Biochemist: The target is an HPt domain-containing protein from Aurantimonas manganoxydans: MVSLAHSLPDDAFPPAGEGALRSPSGQRPIDLVHLARQTAGDRSLEREVLGLFVRHLQLVGVRLETAGGLELRQIAHTLKGACRNVGAFPLADAAEASERSGFDAASLAALRAEVDETLGFVTRLAR

The starting nanobody, numbered sequentially along its chain, is: QVQLVESGGGLVQAGGSLRLSCAASGYISDISYSGWYRQAPGKERELVAGIHLGIGFTYYADSVKGRFTISRDNAKNTVYLQMNSLKPEDTAVYYCAAISFSGGFYRYWGQGTQVTVSS

Computed backbone of the complex, before any changes:
């Protein structure tokens, strides 16, 4: 049975991605209510999806060190979609900002930082 | 909406090899991840190897790294698990799984195929 938790209304959680800050005190890297909805409360599926997402982030972290041109666009596009699916909205926003800036150095540095922060968060959830 | 059909299991002596196949059919355009799981008697089902079908990166459980290889043939919608240097502890029912996203995450399982490794 799909059960939306009888949680607070959606507006009880801080909006994701507002202002580009990803402080531990400001936003969660993953909207866990969103993830629960996307997995219909199936905790086994949730764990599996998060595990796959961890692997995706690890690969992105490595590839961002050397990627350019078409590969960089493909990395950002694919990452953005995966992030929106699991509820990693700050990271999705960072990927989109990098695309809009044409992957300038500042946006890429912010993207790498958000990948690292999100990876750390998910890894602690999956332990 | 998605059907997964495994093949390639069987009985093999330790040190031998097997290749498992998982053919996908049906509504397959939304599948983004595929993987192999195994379940030995009295144990929980565990992830063995996985592949992201869009980007192609792979991962493996520590117990099989260096011995097992996951791969795909997109033209045949088939994912393979090449199992080399098999050990008796690899004995299990092996399941193919796929995860799709279409308005939510959905997981599909194959029927399972027995792999038995004798010493």
């Amino acid at each position: 049975m799909v059960s939306l938790a009888h949680s607070l209304p959606d507006d009880a959680f801080p909006p994701a991605g507002e202002g580009a800050l990803r402080s531990p005190s400001g936003q969660r890297p993953i909207d866990l209510v969103h993830l629960a909805r996307q997995t219909a409360g199936d905790r086994s599926l949730e764990r599996e999806v998060l595990g796959l997402f961890v692997r995706h982030l690890q690969l992105v972290g490595v590839r961002l060190e050397t990627a350019g041109g078409l590969e960089l666009r493909q990395i950002a596009h694919t990452l953005k979609g995966a992030c929106r699916n699991v509820g990693a909205f700050p990271l999705a926003d960072a990927a989109e900002a990098s695309e809009r800036s044409g992957f300038d150095a500042a946006s890429l540095a912010a993207l790498r930082a958000e990948v690292d922060e999100t990876l750390g968060f998910v890894t602690r959830l999956a332990r | 909406q998605v059907q997964l059909v495994e093949s390639g299991g069987g009985l093999v002596q330790a040190g031998g090899s097997l290749r498992l196949s998982c053919a996908a059919s049906g509504y397959i355009s939304d599948i983004s991840y595929s993987g192999w799981y195994r379940q030995a008697p009295g144990k929980e089902r565990e992830l063995v190897a996985g592949i992201h079908l869009g980007i192609g990166f792979t991962y493996y459980a520590d117990s099989v790294k260096g011995r097992f290889t996951i791969s795909r043939d997109n033209a045949k919608n088939t994912v393979y698990l090449q199992m080399n240097s098999l050990k008796p502890e690899d004995t299990a029912v092996y399941y193919c799984a796929a995860i799709s996203f279409s308005g939510g995450f959905y997981r599909y399982w194959g029927q399972g195929t027995q792999v038995t490794v004798s010493s």

Structural biologist: Every structure and binding outcome here comes from computation rather than measurement.

Biochemist: Is the Y33K, G104S variant predicted to bind worse than the starting design, our reference?

Structural biologist: Yes, far worse, with no reliable pose. In the reference, Tyr33 in CDR1 rests against target Leu52, and the backbone of Gly104 in CDR3 hydrogen-bonds to target Gln38. Lysine may suit that leucine poorly, or serine may restrict the loop.

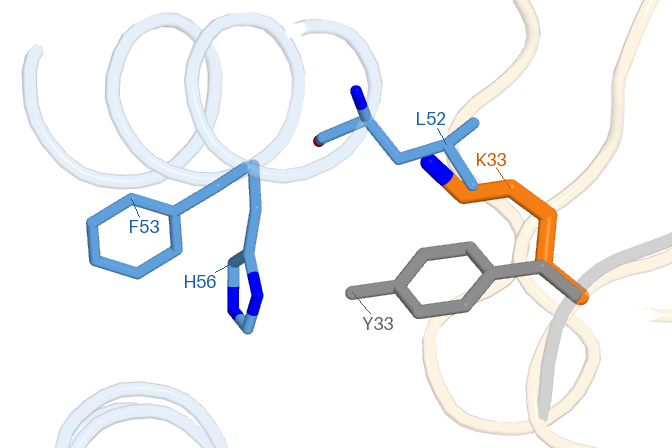
Y33K overlaid on the earlier pose near target Leu52, Phe53 and His56, with the old side chain gray, the new orange and target residues blue. In every panel, a dashed line is a polar contact in that particular model; only those that persist from model to model count as bonds in the text.

Biochemist: Do G54D and F101Y make the modelled binder stickier?

Structural biologist: Yes, stickier, and this becomes the reference. Position 54 in CDR2 makes no consistent contact before or after. In CDR3, Tyr101 keeps phenylalanine's packing against target Gln38 and Asn85 and adds a hydrogen bond to Gln38, while Gly104 loses its own. A hydroxyl suits those polar neighbors, though Asp54 may also contribute.

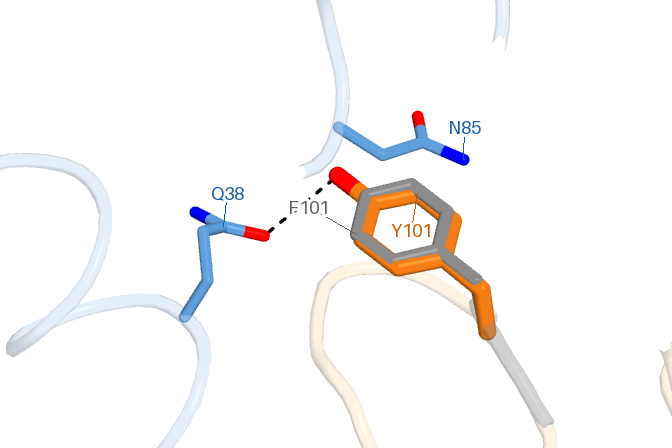
F101Y beside target Gln38 and Asn85.

Biochemist: What happens to predicted binding with F57M and F105L?

Structural biologist: It deteriorates sharply. Met57 in CDR2 keeps the contacts with target His56 and Leu59 and adds Arg55. In CDR3, Phe105 touches target Gln38, Thr39, Leu45, Val49, Asn85 and Val86. Leucine retains the backbone hydrogen bond to Gln38 but loses Leu45, Asn85 and Val86, and Tyr101 lets go of Gln38. An underfilled pocket is the likelier cause.

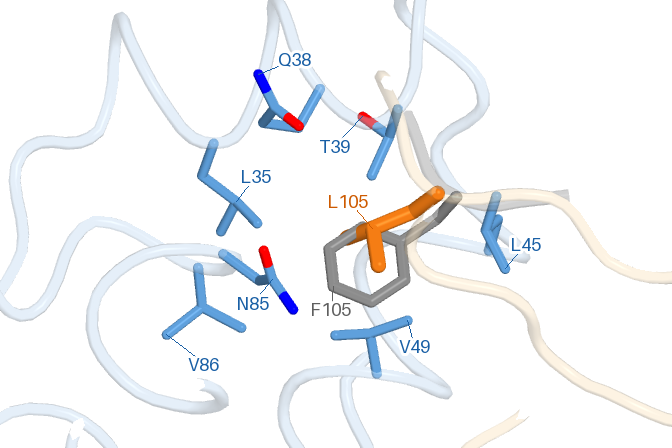
F105L among target Gln38, Thr39, Leu45, Val49, Asn85 and Val86.

Biochemist: Is the G103P, Y106N variant expected to bind worse than the reference?

Structural biologist: Yes, much worse. These CDR3 residues only graze target Gln38 and Leu45, respectively, and their replacements make no lasting contact. The binder's Ile55 also leaves target His56, while Phe57 gains target Ile75. Such light contacts explain little, but proline may distort the loop.

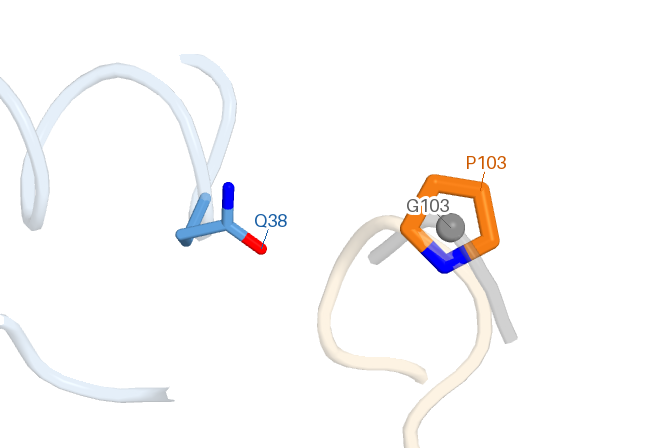
G103P near target Gln38, with the old binder overlaid on the new pose.

Biochemist: Do I55V and Y59D in CDR2 make it stickier in the prediction?

Structural biologist: No, about equally sticky, so the reference stays. Valine preserves isoleucine's packing against target His56 and Thr78. Asp59 lies against target Arg55, as tyrosine does, and adds a salt bridge. The cost of stripping water from both charges may cancel that gain.

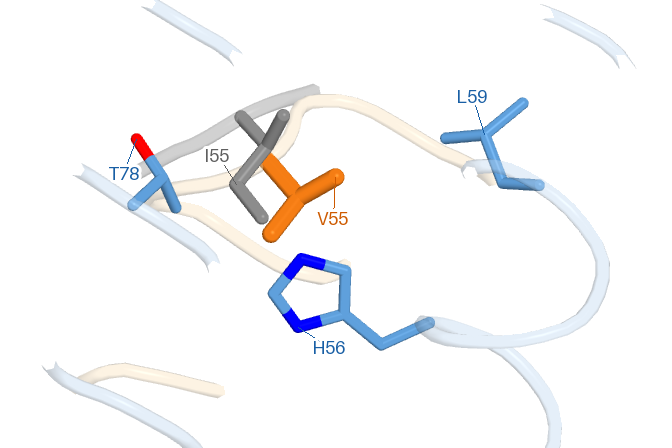
I55V beside target His56, Leu59 and Thr78.

Biochemist: What happens when the binder carries Y101K and Y106K?

Structural biologist: Binding is predicted to deteriorate. Lys101 gives up tyrosine's hydrogen bond and packing with target Gln38 and only brushes Asn85. Position 106 stays at the edge of target Leu45. That points toward position 101, where a flexible chain replaces a flat ring.

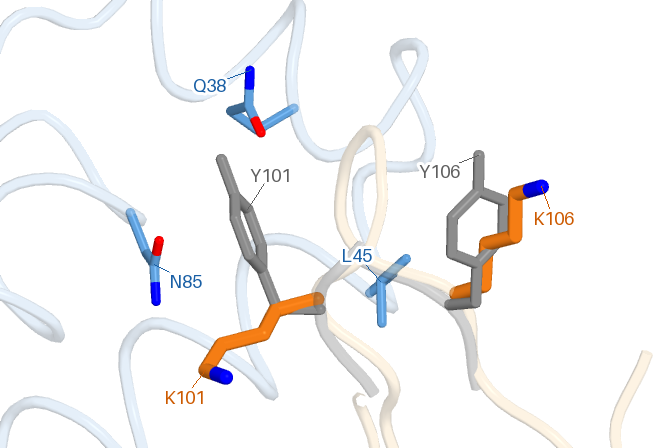
Y101K and Y106K near target Gln38, Leu45 and Asn85.

Biochemist: Is the Y33R, R107N variant a worse binder in the model?

Structural biologist: Yes, far worse, and its placement is uncertain. Arg107 in CDR3 forms salt bridges with target Asp42 and Glu48, hydrogen-bonds to Ser44 and touches Leu45. Short, neutral asparagine cannot make those bridges. Meanwhile, position 33 again brings a charge toward target Leu52, so either change could be responsible.

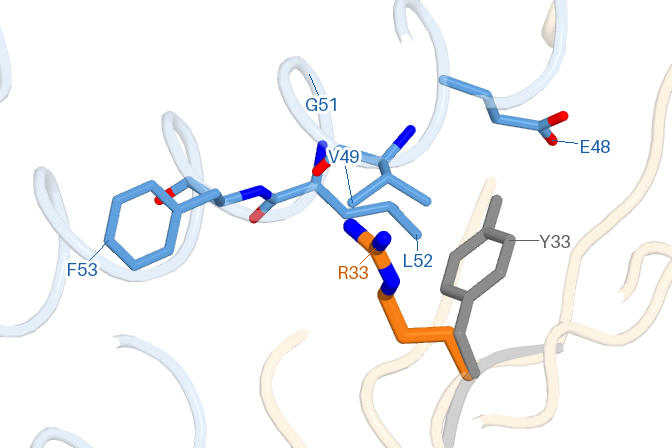
Y33R overlaid on the earlier pose near target Glu48, Val49, Leu52 and Phe53.

Biochemist: Are I99K and F105N expected to make it stickier?

Structural biologist: No, much less sticky, with no dependable pose. Ile99 in CDR3 sits against target Glu48, so lysine might seem a natural partner. Any such benefit fails to rescue a variant in which small, polar asparagine replaces the ring between target Leu45, Val49 and Val86.

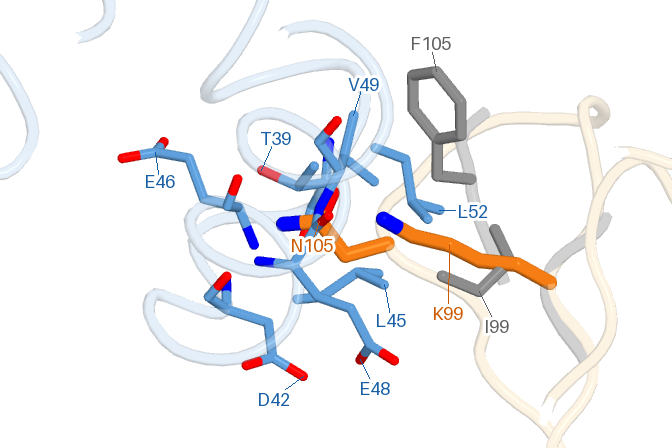
F105N and I99K overlaid on the earlier pose near target Thr39, Leu45, Glu48 and Val49.

Biochemist: What do G104Q and F105Q do to computed binding?

Structural biologist: It falls steeply, and the pose is again unresolved. Gly104, which skims target Gln38, gains a side chain that may crowd the loop. At 105, glutamine reaches further than asparagine but probably cannot replace the ring's broad nonpolar surface.

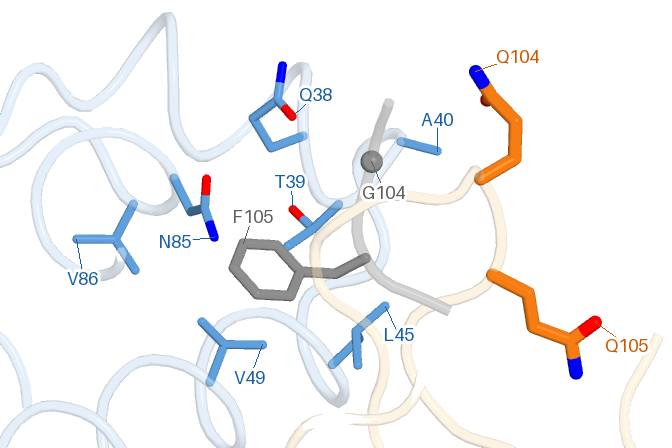
F105Q and G104Q overlaid on the earlier pose near target Gln38, Thr39, Leu45 and Val49.

Biochemist: Is the G104R, F105L variant predicted to be worse?

Structural biologist: Yes, by a wide margin. Arg104 makes fuller contact with target Gln38 than glycine does, but Tyr101 loses its hydrogen bond there. Leu105 keeps the backbone bond yet packs only against target Gln38 and Val49. Both leucine variants suggest that hydrophobicity alone is insufficient.

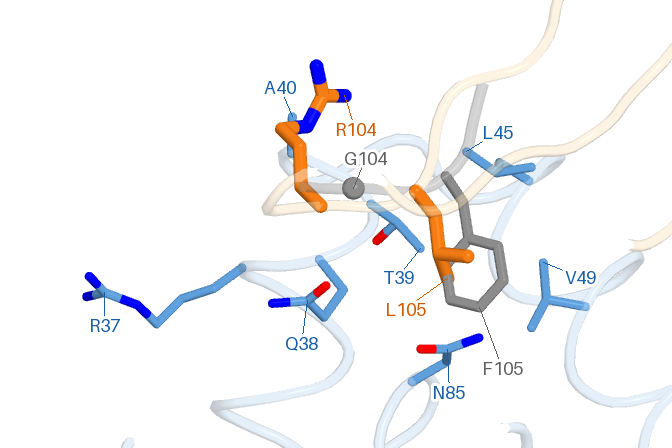
F105L and G104R near target Gln38, Thr39, Leu45, Val49 and Asn85.

Biochemist: Do Y59R and F105Y make the modelled binder stickier?

Structural biologist: No, about equally sticky, and neither is kept. Tyr105 reproduces all of phenylalanine's contacts, so the pocket appears to accept a hydroxyl when the ring remains. Arg59 stays against target Arg55 and adds Gly51. With both charges tolerated, position 59 looks permissive.

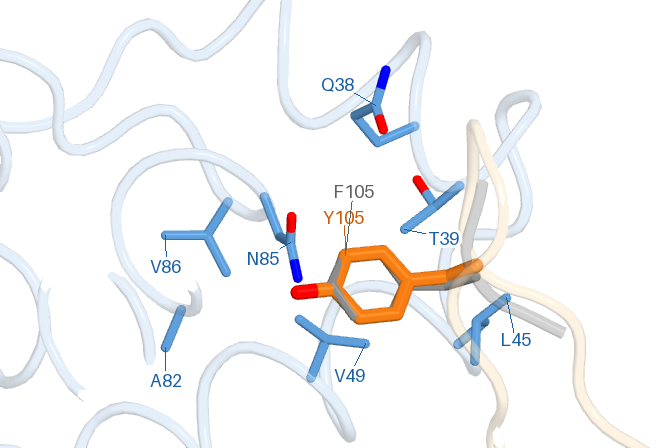
F105Y among target Gln38, Thr39, Leu45, Val49, Asn85 and Val86.

Biochemist: What happens to binding with H52I and Y106R?

Structural biologist: It is predicted to improve, and both changes enter the reference. In CDR2, His52 scarcely reaches target His56, whereas Ile52 packs against target Leu52, a good match of nonpolar side chains. Arg106, like tyrosine, just grazes target Leu45. The contacts favor isoleucine as the explanation, without isolating it.

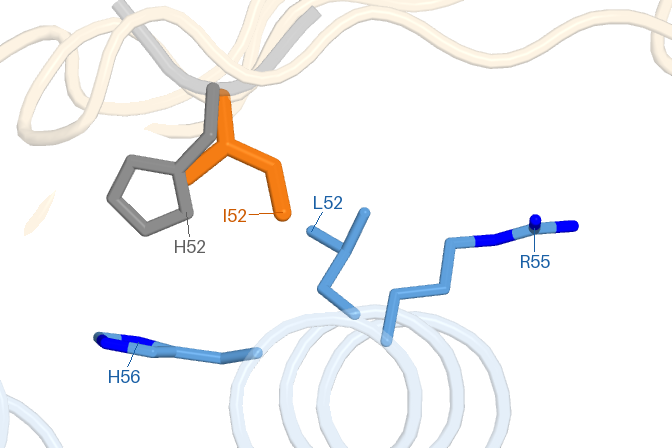
H52I beside target Leu52, Arg55 and His56.

Biochemist: Is the Y59W, Y101K variant expected to be worse than this reference?

Structural biologist: Yes, far worse. Trp59 preserves tyrosine's contacts with target Leu52 and Arg55. Lys101 again abandons target Gln38 and hardly reaches Asn85. Two declines with that lysine implicate it, though the contacts do not explain why this one is larger.

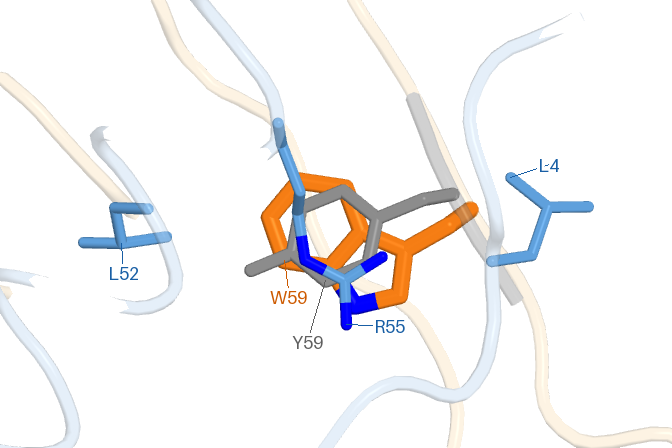
Y59W beside target Leu4, Leu52 and Arg55.

Biochemist: Do I99R and F105S make it stickier in the prediction?

Structural biologist: No, far less sticky, with no trustworthy pose. Ile99 now lies against target Leu45 as well as Glu48, so arginine's charge may be awkward there. Serine would leave the Phe105 pocket mostly empty, which could be enough by itself.

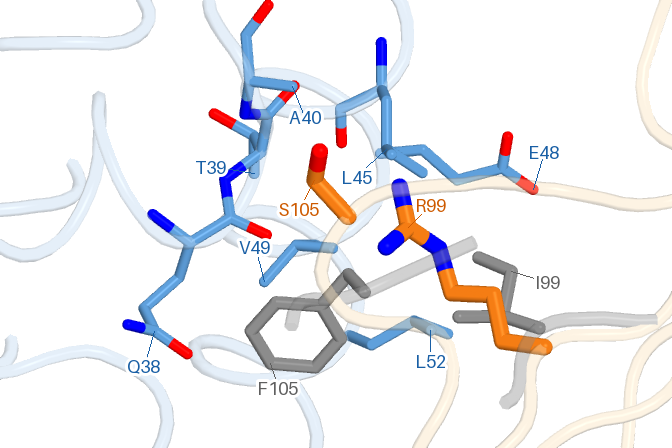
F105S and I99R overlaid on the earlier pose near target Gln38, Thr39, Leu45, Glu48 and Val49.

Biochemist: What happens to predicted binding with G103A and R106F?

Structural biologist: It deteriorates greatly, and the binder cannot be placed reliably. The slight original contacts with target Gln38 and Leu45 do not explain this. Both replacements of Gly103 accompany large losses, so the loop may need glycine's backbone freedom, but each comes with a change at 106.

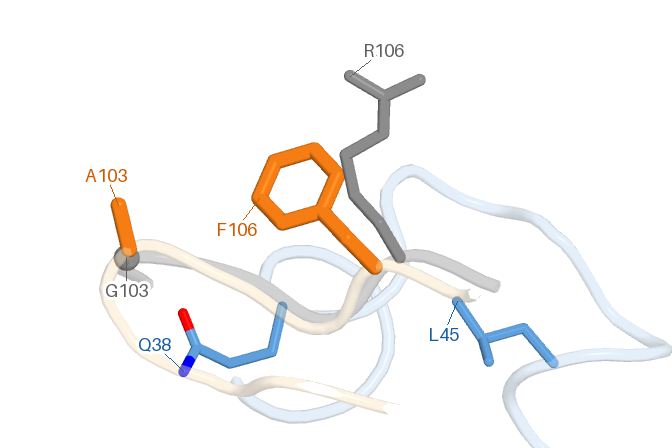
G103A and R106F near target Gln38 and Leu45.

Biochemist: Is the Y59F, F105H variant worse in the model?

Structural biologist: Yes, much worse, again without a settled pose. Phe59 merely removes a hydroxyl from the ring lying against target Leu52 and Arg55. I suspect His105 more: although aromatic, it is smaller and more polar than phenylalanine, and probably fits the pocket's leucine and valines poorly.

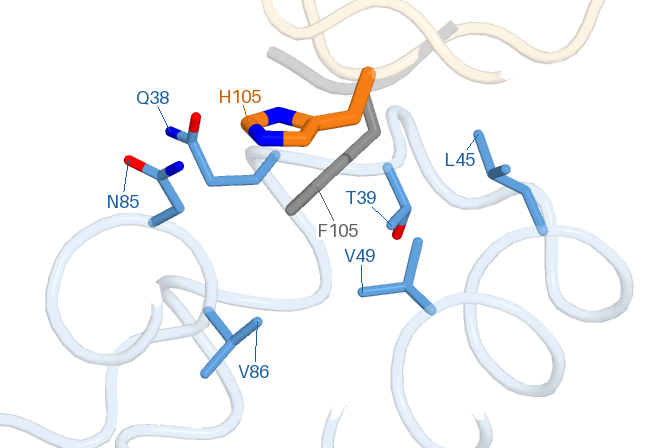
F105H overlaid on the earlier pose among target Gln38, Thr39, Leu45, Val49, Asn85 and Val86.

Biochemist: Are Y33W and Y101F expected to make it stickier?

Structural biologist: No, about equally sticky, so the reference stands, although the pose shifts. Trp33 extends beyond target Leu52 to Val49 and Phe53 and hydrogen-bonds to His56. Phe101 loses target Gln38, keeps Asn85 and gains Ala82. CDR2 contacts rearrange, and Ile99 leaves target Leu45. Gains and losses may balance.

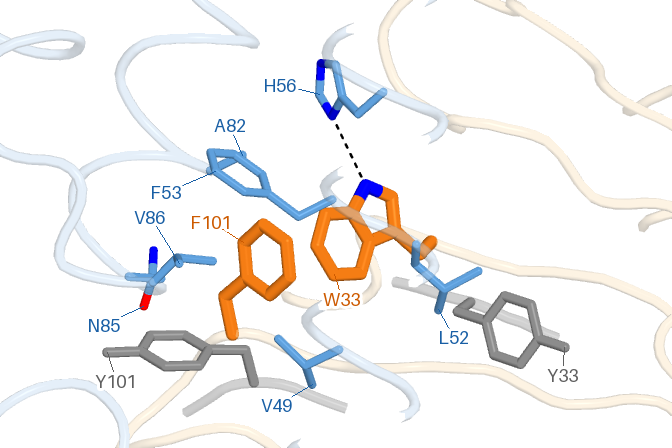
Y33W and Y101F near target Val49, Leu52, Phe53, His56, Ala82 and Asn85.

Biochemist: What happens when the binder carries F57L and R107K?

Structural biologist: Predicted binding improves, and both are kept. Leu57 maintains the ring's contacts with target Arg55 and Leu59. Lys107 gives up arginine's hydrogen bond to target Ser44 and its contact with Leu45, but keeps the Glu48 salt bridge and packs against that glutamate. The charge pairing survives, though the contacts do not clearly account for the gain.

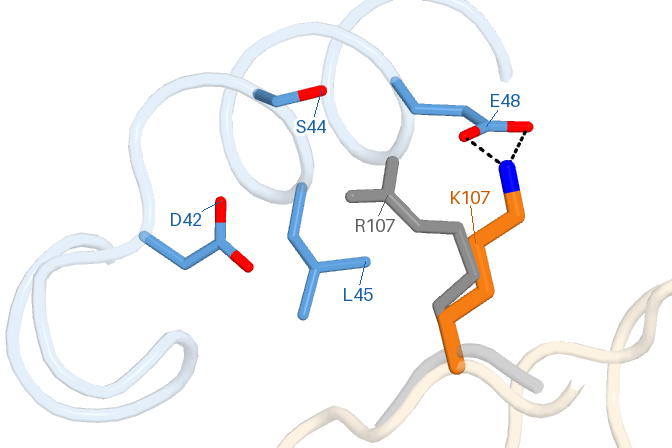
R107K near target Asp42, Ser44, Leu45 and Glu48.

Biochemist: Which design is best overall?

Structural biologist: That last one, carrying H52I, G54D, F57L, F101Y, Y106R and R107K. It has a confidently modelled interface and far better predicted binding than the start: QVQLVESGGGLVQAGGSLRLSCAASGYISDISYSGWYRQAPGKERELVAGIILDIGLTYYADSVKGRFTISRDNAKNTVYLQMNSLKPEDTAVYYCAAISYSGGFRKYWGQGTQVTVSS

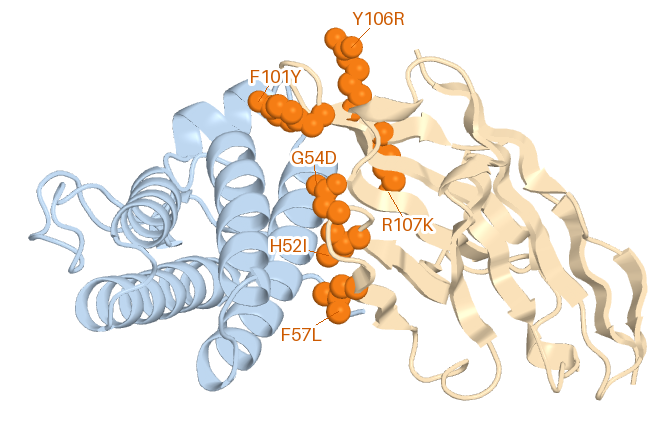
The final complex, with the target pale blue, the binder pale orange and side chains that differ from the start as orange spheres.

Biochemist: So what does this target want from a binder?

Structural biologist: The predictions favor phenylalanine or tyrosine at binder position 105, filling the helical pocket around target Leu45, Val49 and Val86 while its backbone bonds to Gln38. They also favor a ring at 101, with tyrosine able to hydrogen-bond to Gln38. Target Glu48 takes a positive partner at 107, a hydrogen bond from framework Tyr37 and packing from Ile99.

Target Leu52 is best served by an aromatic at binder position 33 and isoleucine at 52. Nonpolar side chains at binder positions 55 and 57 cover target His56, Thr78, Arg55 and Leu59, while binder position 59 appears tolerant.

The predictions argue most consistently against smaller or nonaromatic residues at 105 and lysine at 101. More tentatively, since every change comes in a pair, avoid positive charges at 33 and 99, and keep the glycines at 103 and 104.